# A minibinder against a Mesorhizobium methyltransferase

The target is a class I SAM-dependent methyltransferase from Mesorhizobium, possibly one domain of the full protein. Its binding site combines several helices with a neighbouring loop, and offers aromatic side chains flanked by charged ones. The binder is a helical protein of 69 residues.

Target sequence: MLAPGQVARKVLGRHFEPVGNVYRRVFVNLNLIADFLDRELPNGAKILDIGGGDGALIERLLNRRPDLAVTMCDLAPSIGTFLSDVNRARVELLPATDLASVTGLYDAVTISDVIHHVPVDQRGAFFKSLADSCERWACRKIILKDIEPGGVRATLSLLADRHITGDKHVVLFSRSDFAVMARRYFPKAQRVSALPDWPNYCEMLTW

Starting binder: GPTLDEAFDDSVSMLAEFRELGNPNLAKIAARLIGFIAAANEDDPDEVAQLLQMYELLKKHFDEFMASQ

Backbone model:
Amino acid sequence: MLAPGQVARKVLGRHFEPVGNVYRRVFVNLNLIADFLDRELPNGAKILDIGGGDGALIERLLNRRPDLAVTMCDLAPSIGTFLSDVNRARVELLPATDLASVTGLYDAVTISDVIHHVPVDQRGAFFKSLADSCERWACRKIILKDIEPGGVRATLSLLADRHITGDKHVVLFSRSDFAVMARRYFPKAQRVSALPDWPNYCEMLTW
Amino acid sequence: GPTLDEAFDDSVSMLAEFRELGNPNLAKIAARLIGFIAAANEDDPDEVAQLLQMYELLKKHFDEFMASQ
């Protein structure tokens, strides 16, 4: 008899290919997003990563760009789980920290997988706070990555993922939802879409 | 070093401990890693190496968390 973990792995992996495919695309796309950030961030840039959580994306970015200075802030009390010792030593970690309290100057802000955790009725306040903070930071570039709602089959696969992770209160934040917020709170910004590889999307605002 | 099967089984055990001892942030991270390992292309050595690195980092945080209890 297979161990319980071996049974679950087989169920989630090869035997349930649509679910396994979604997990693989999410994992593979971290590297694709890191490639995009590598191309778009100026040499020697000082980056504020908002809500980066476990640091999986920042780890991949720093492996590509040792010239970057990164500050990560998150409301979570513990962050950066997936940062290697080498890269962790190069990152300023601000756990249990609201973005409104962060000081300093930043060349770009990165926001990855944050907005779908923000309650829908609080998203306006979040983007207003972000806009006000970018003025204080003298920051004129935002790169946002989030998860695009898919078709029925893909949606069922994402729901299976939510059951595994236990985050049942997620409301997705579509590319079109972002366009509305960008127009409202960053009306001077040019919005550039990059990496339309479902389920992840990446959008850049510059002004 | 550990195999992906060993990492999977240990990650499931770590998830159970994080939930039992009330660490929802690390529980969420463990659950994500479990999903990634379950879906791994075992014939891709770079993917396997990235996943095993993520596992070893989670294990380090688990050991630190358990030591603090």

All structures and all changes in binding described here come from computation, and none has been checked by experiment. Each mutant is built on, and compared with, the best design so far, called the incumbent. Replacements always refer to the binder.

## Hydrophobic contacts and the rim

F36L/L57H is predicted to diminish binding sharply. In the starting design, binder F36 in helix 2 rests against target F27, and binder L57 in helix 3 lies across target F82, L83 and S84. The mutant has no reliable modelled position on the target. Shrinking one hydrophobic contact while making another polar may be too much, but the effects cannot be separated.

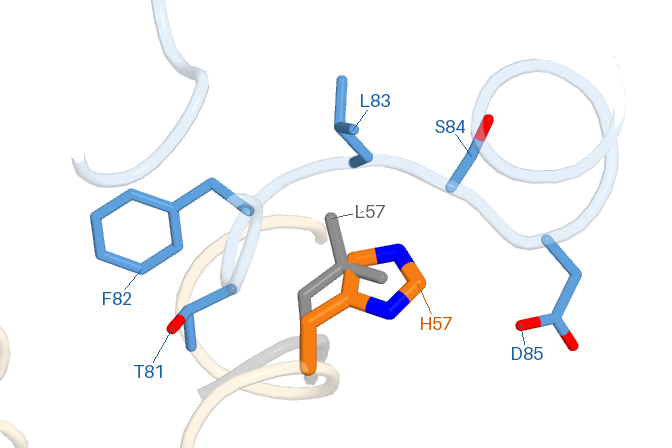
L57H beside target T81, F82, L83, S84 and D85, with the old side chain gray, the new one orange and the target's residues blue. Here and below, any dashes link polar atoms that lie close in one sampled model; only those that persist from model to model count as bonds in the text.

R19K is predicted to boost binding, and becomes the incumbent. Binder R19, in helix 1, only grazes target I164, and the lysine makes no lasting contact with the target. The charge is unchanged, and the contacts do not explain the gain.

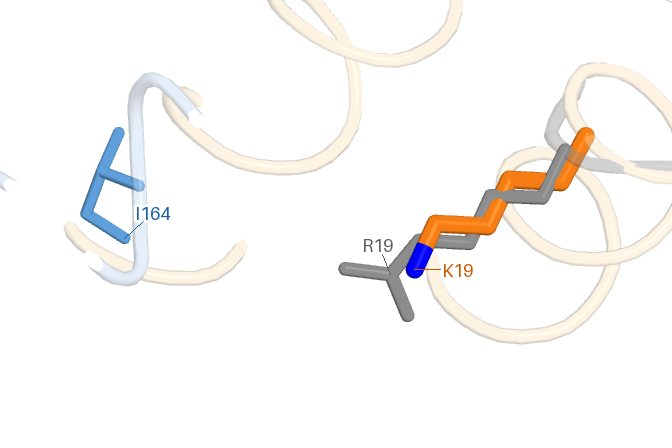
R19K near target I164.

A31Y brings a large predicted drop in binding. Binder A31, in helix 2, sits against target I164; tyrosine keeps that contact and also reaches target A160. The added contact does not account for the loss, but a bulky ring may fit poorly where a methyl group suffices.

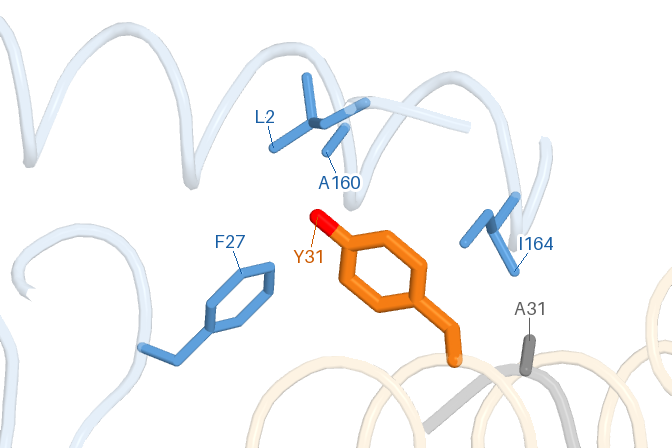
A31Y with target L2, F27, A160 and I164.

With A39G, predicted binding falls steeply. Binder A39, further along helix 2, leans on target R24, whereas the glycine mutant cannot be placed with confidence. Glycine removes the contacting methyl group and tends to loosen helices, and either could matter.

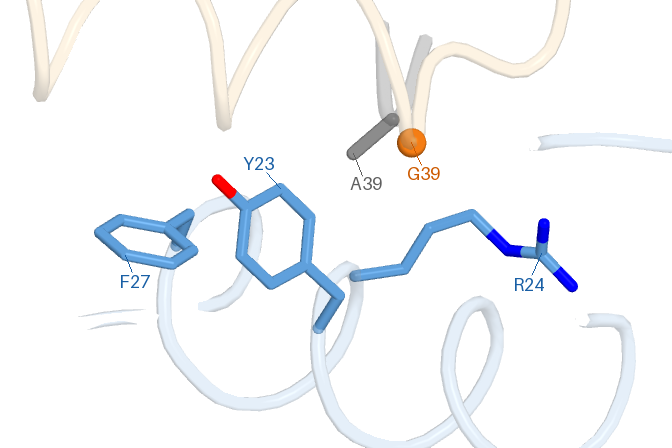
A39G with target Y23, R24 and F27.

## The faces of helices 2 and 3

R32I/Q50S is predicted to diminish binding greatly. Binder R32, in helix 2, forms a salt bridge with target D54, while binder Q50, in helix 3, hydrogen-bonds to target N31 and touches target R60. The mutant's placement is uncertain. Isoleucine cannot pair with an acid and serine has little reach, so both replacements are plausible causes.

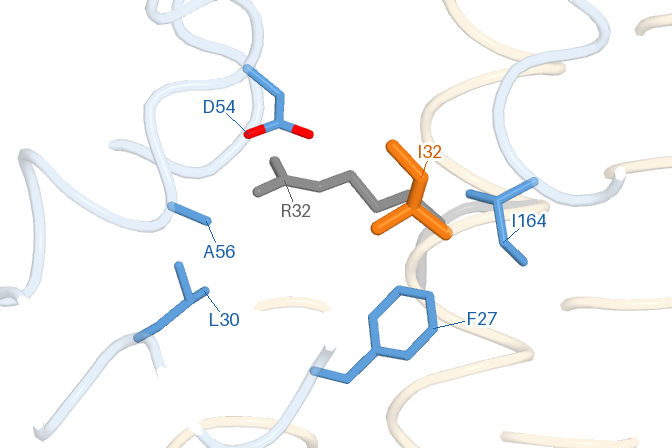
R32I, overlaid on the earlier design's pose, with target F27, L30, D54, A56 and I164.

For R32Y/F36M, the predicted loss of binding is also large. The incumbent pairs binder R32 with target D54 and sets binder F36 against target F27 and L30; no dependable arrangement emerges for the mutant. It gives up both a positive charge and the rigid ring at position 36, so neither can be singled out.

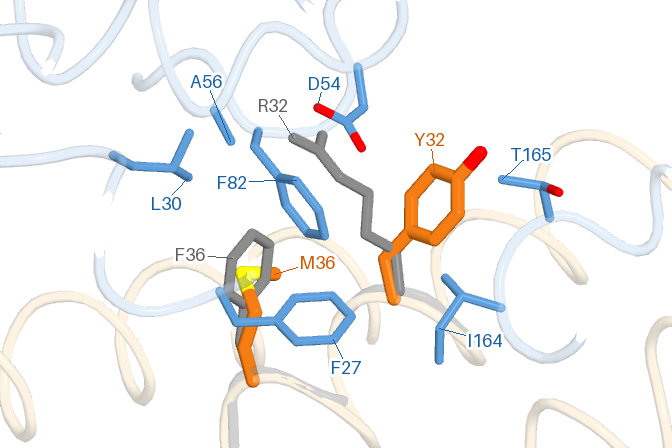
R32Y/F36M, overlaid on the earlier design's pose, with target F27, L30, D54, A56, F82, I164 and T165.

A31V/A38E is expected to diminish binding markedly. Both alanines lie in binder helix 2, with A31 against target I164 and A38 just brushing target R9 and Y23. The modelled complex becomes unreliable. Glutamate might seem to suit a nearby arginine, but either larger side chain could crowd a close approach between helix and target.

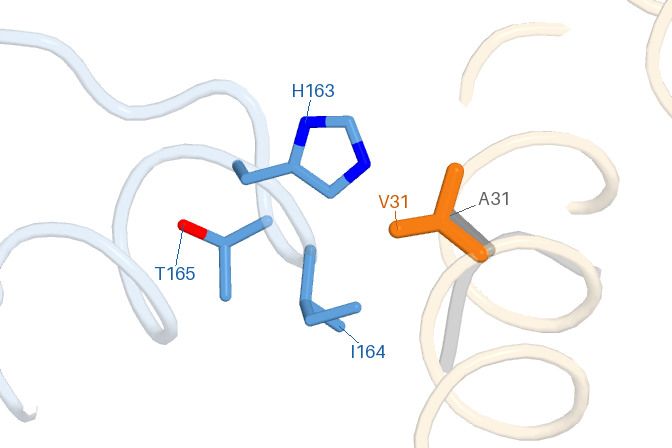
A31V, overlaid on the earlier design's pose, with target H163, I164 and T165.

M54K causes a severe fall in predicted binding. Binder M54, in helix 3, nestles against target F82, and the lysine mutant finds no well-defined position. The two side chains are similarly long and flexible, which suggests that this spot needs a nonpolar tip and tolerates charge poorly.

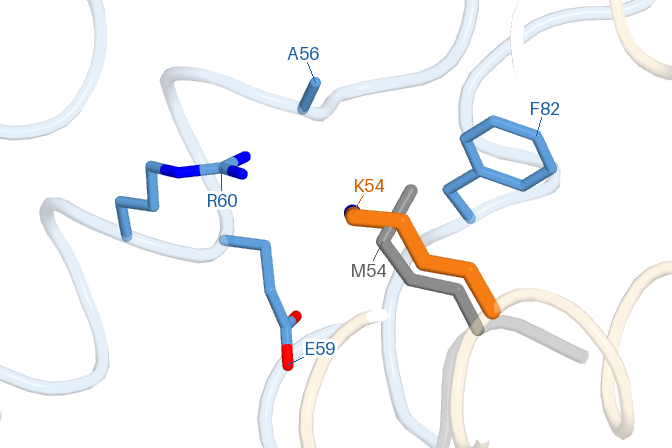
M54K with target A56, E59, R60 and F82.

A39K is predicted to diminish binding heavily. The contact between binder A39 and target R24 gives way to an uncertain complex. Lysine probably adds both bulk and repulsion next to the arginine. Taken with the glycine mutant, this points to a preference for a small side chain that supports the helix.

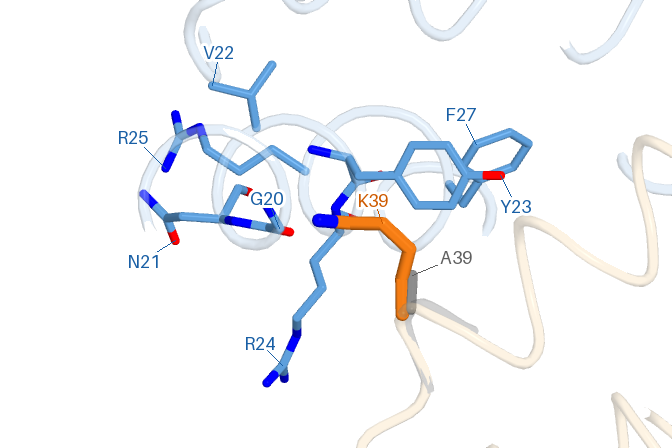
A39K, overlaid on the earlier design's pose, with target G20, Y23, R24, R25 and F27.

Under K28L, computed binding is far weaker. Binder K28, in helix 2, has only a glancing contact with target T165, yet the leucine mutant has no trustworthy placement. So faint a contact does not explain so large an effect.

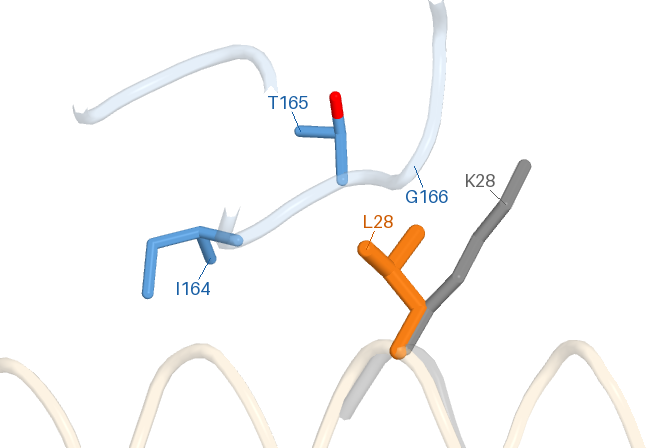
K28L, overlaid on the earlier design's pose, with target I164, T165 and G166.

F36Y is predicted to diminish binding. Binder F36 touches target F27 and L30; tyrosine retains only the L30 contact, and the binder shifts on the target. The added hydroxyl may be hard to accommodate in this nonpolar patch. The incumbent still carries R19K alone.

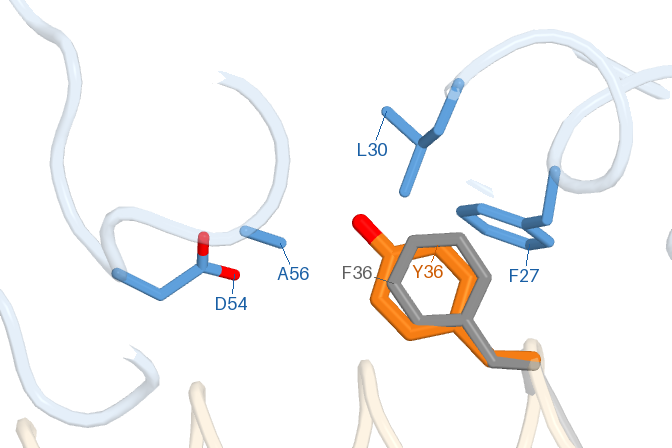
F36Y with target F27, L30, D54 and A56.

## Around target D54 and R60

I29T is predicted to boost binding and joins R19K in the incumbent. Binder I29, in helix 2, contacts target D54, T81 and F82, and threonine keeps only the last two. Elsewhere, binder L26 now meets target T81, and binder F36 gains target Y23 and V26. A smaller, more polar side chain may sit more comfortably near the acid and let the helix settle closer.

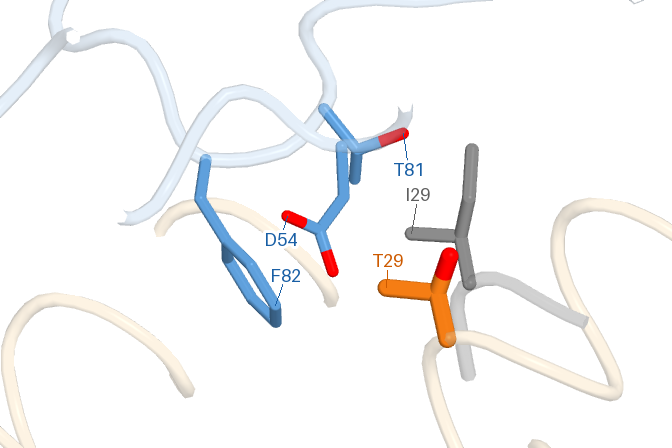
I29T with target D54, T81 and F82.

R32K/Q50E also boosts predicted binding, and both replacements are carried forward. Binder K32 preserves the salt bridge that arginine made with target D54. Binder E50, like the glutamine, touches target F27 and hydrogen-bonds to target N31, but the hydrogen bond to target R60 becomes a salt bridge. That charge pair is an appealing explanation, although neither replacement is tested alone.

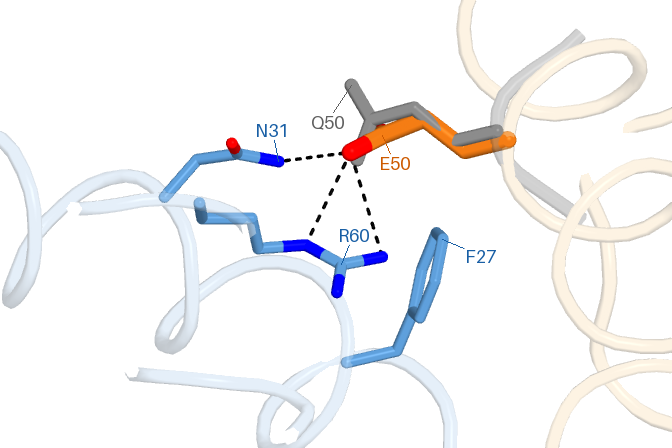
Q50E with target F27, N31 and R60.

## The target's loop and the R24 edge

L57H, this time on its own, is predicted to diminish binding. Histidine retains the contacts of binder L57 with target F82, L83 and S84 and adds a hydrogen bond to the F82 backbone; binder L33 also gains contact with target F82. These additions may not repay the loss of leucine's hydrophobic surface. The drop is smaller than for F36L/L57H, though the background now differs.

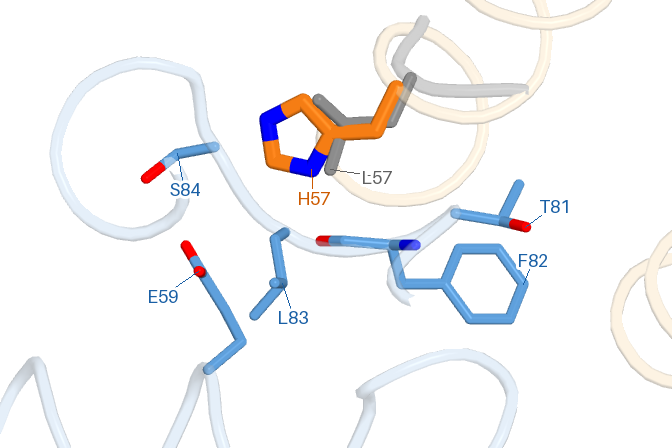
L57H with target E59, T81, F82, L83 and S84.

L57I likewise lowers predicted binding. Isoleucine touches the same three target residues as leucine. Binder N25 gains a hydrogen bond to the backbone of target S78, binder T29 gains one to target T81, and binder K60 lies against target D85. The contacts thus leave the loss unexplained, but both mutants at position 57 suggest that leucine's shape, or its strong helix preference, matters beyond hydrophobicity.

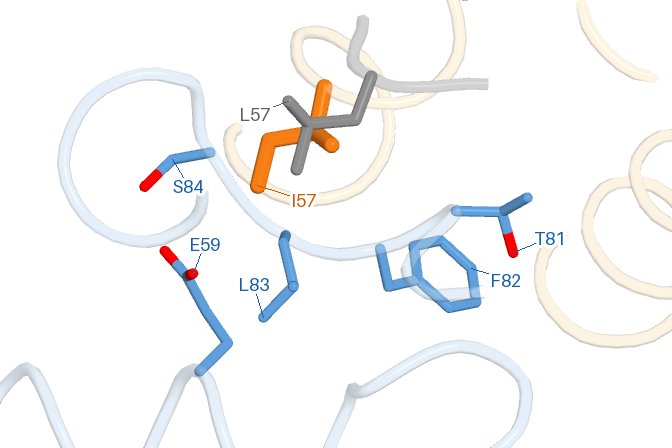
L57I with target E59, T81, F82, L83 and S84.

L26F/E47Q is expected to diminish binding. In helix 2, binder F26 keeps leucine's contact with target T81 and adds target S78. In helix 3, binder Q47 still touches target F27 but lacks glutamate's salt bridge with target R24, which now hydrogen-bonds to the backbone of binder A39. The missing charge pair could be responsible, though the larger ring may contribute. The incumbent is unchanged.

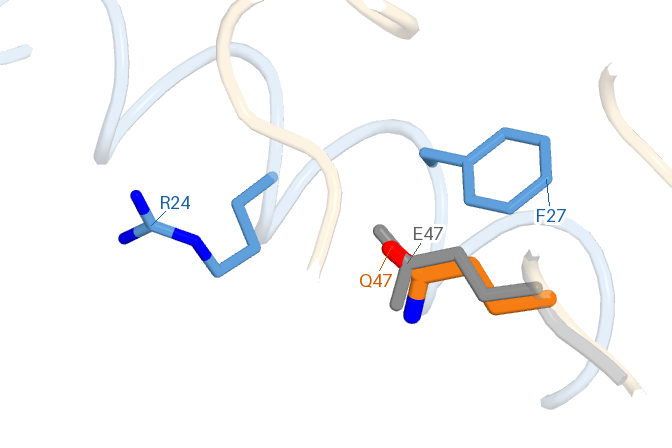
E47Q with target R24 and F27.

## What the target wants

The best design overall is R19K/I29T/R32K/Q50E. It is predicted to bind far better than the starting binder, and its interface is modelled with confidence.

Final binder: GPTLDEAFDDSVSMLAEFKELGNPNLAKTAAKLIGFIAAANEDDPDEVAELLQMYELLKKHFDEFMASQ

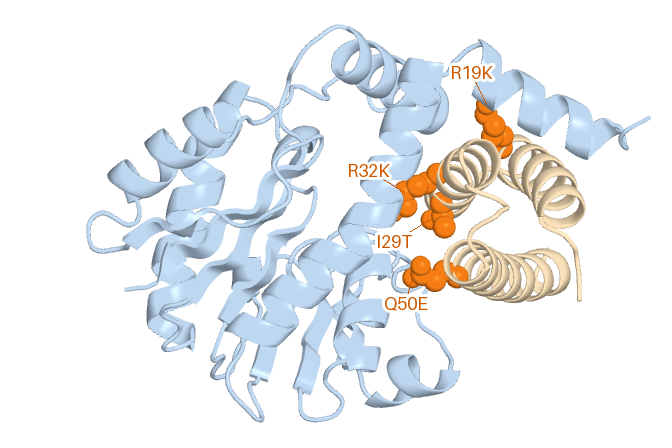
The final complex, with the target pale blue, the binder pale orange and the side chains that differ from the start as orange spheres.

The predictions favor a hydrophobic centre built around target F27 and F82. On the binder, this means phenylalanine at 36 against target Y23, V26 and F27, methionine at 54 touching both target phenylalanines, and leucine at 57 along the loop. Threonine is preferred to isoleucine at binder position 29, and alanine suits positions 31 and 39.

Around that centre, the favored design matches charges: binder K32 with target D54, binder E50 with target R60, and binder E47 with target R24. Salt bridges from binder D5 and E42 to target R9, and from binder K60 to target D85, are also modelled but never varied. Lysine is favored at binder positions 19 and 28, for reasons the contacts do not reveal.

The predictions argue against bulk at binder position 31, glycine or lysine at 39, tyrosine at 36, a positive charge at 54, and histidine or isoleucine at 57. Losing the charge at 32 or 47 also looks unfavorable, though that evidence comes only from double mutants. Extra contacts alone are a poor guide, since several mutants gain them and are still predicted to bind less well.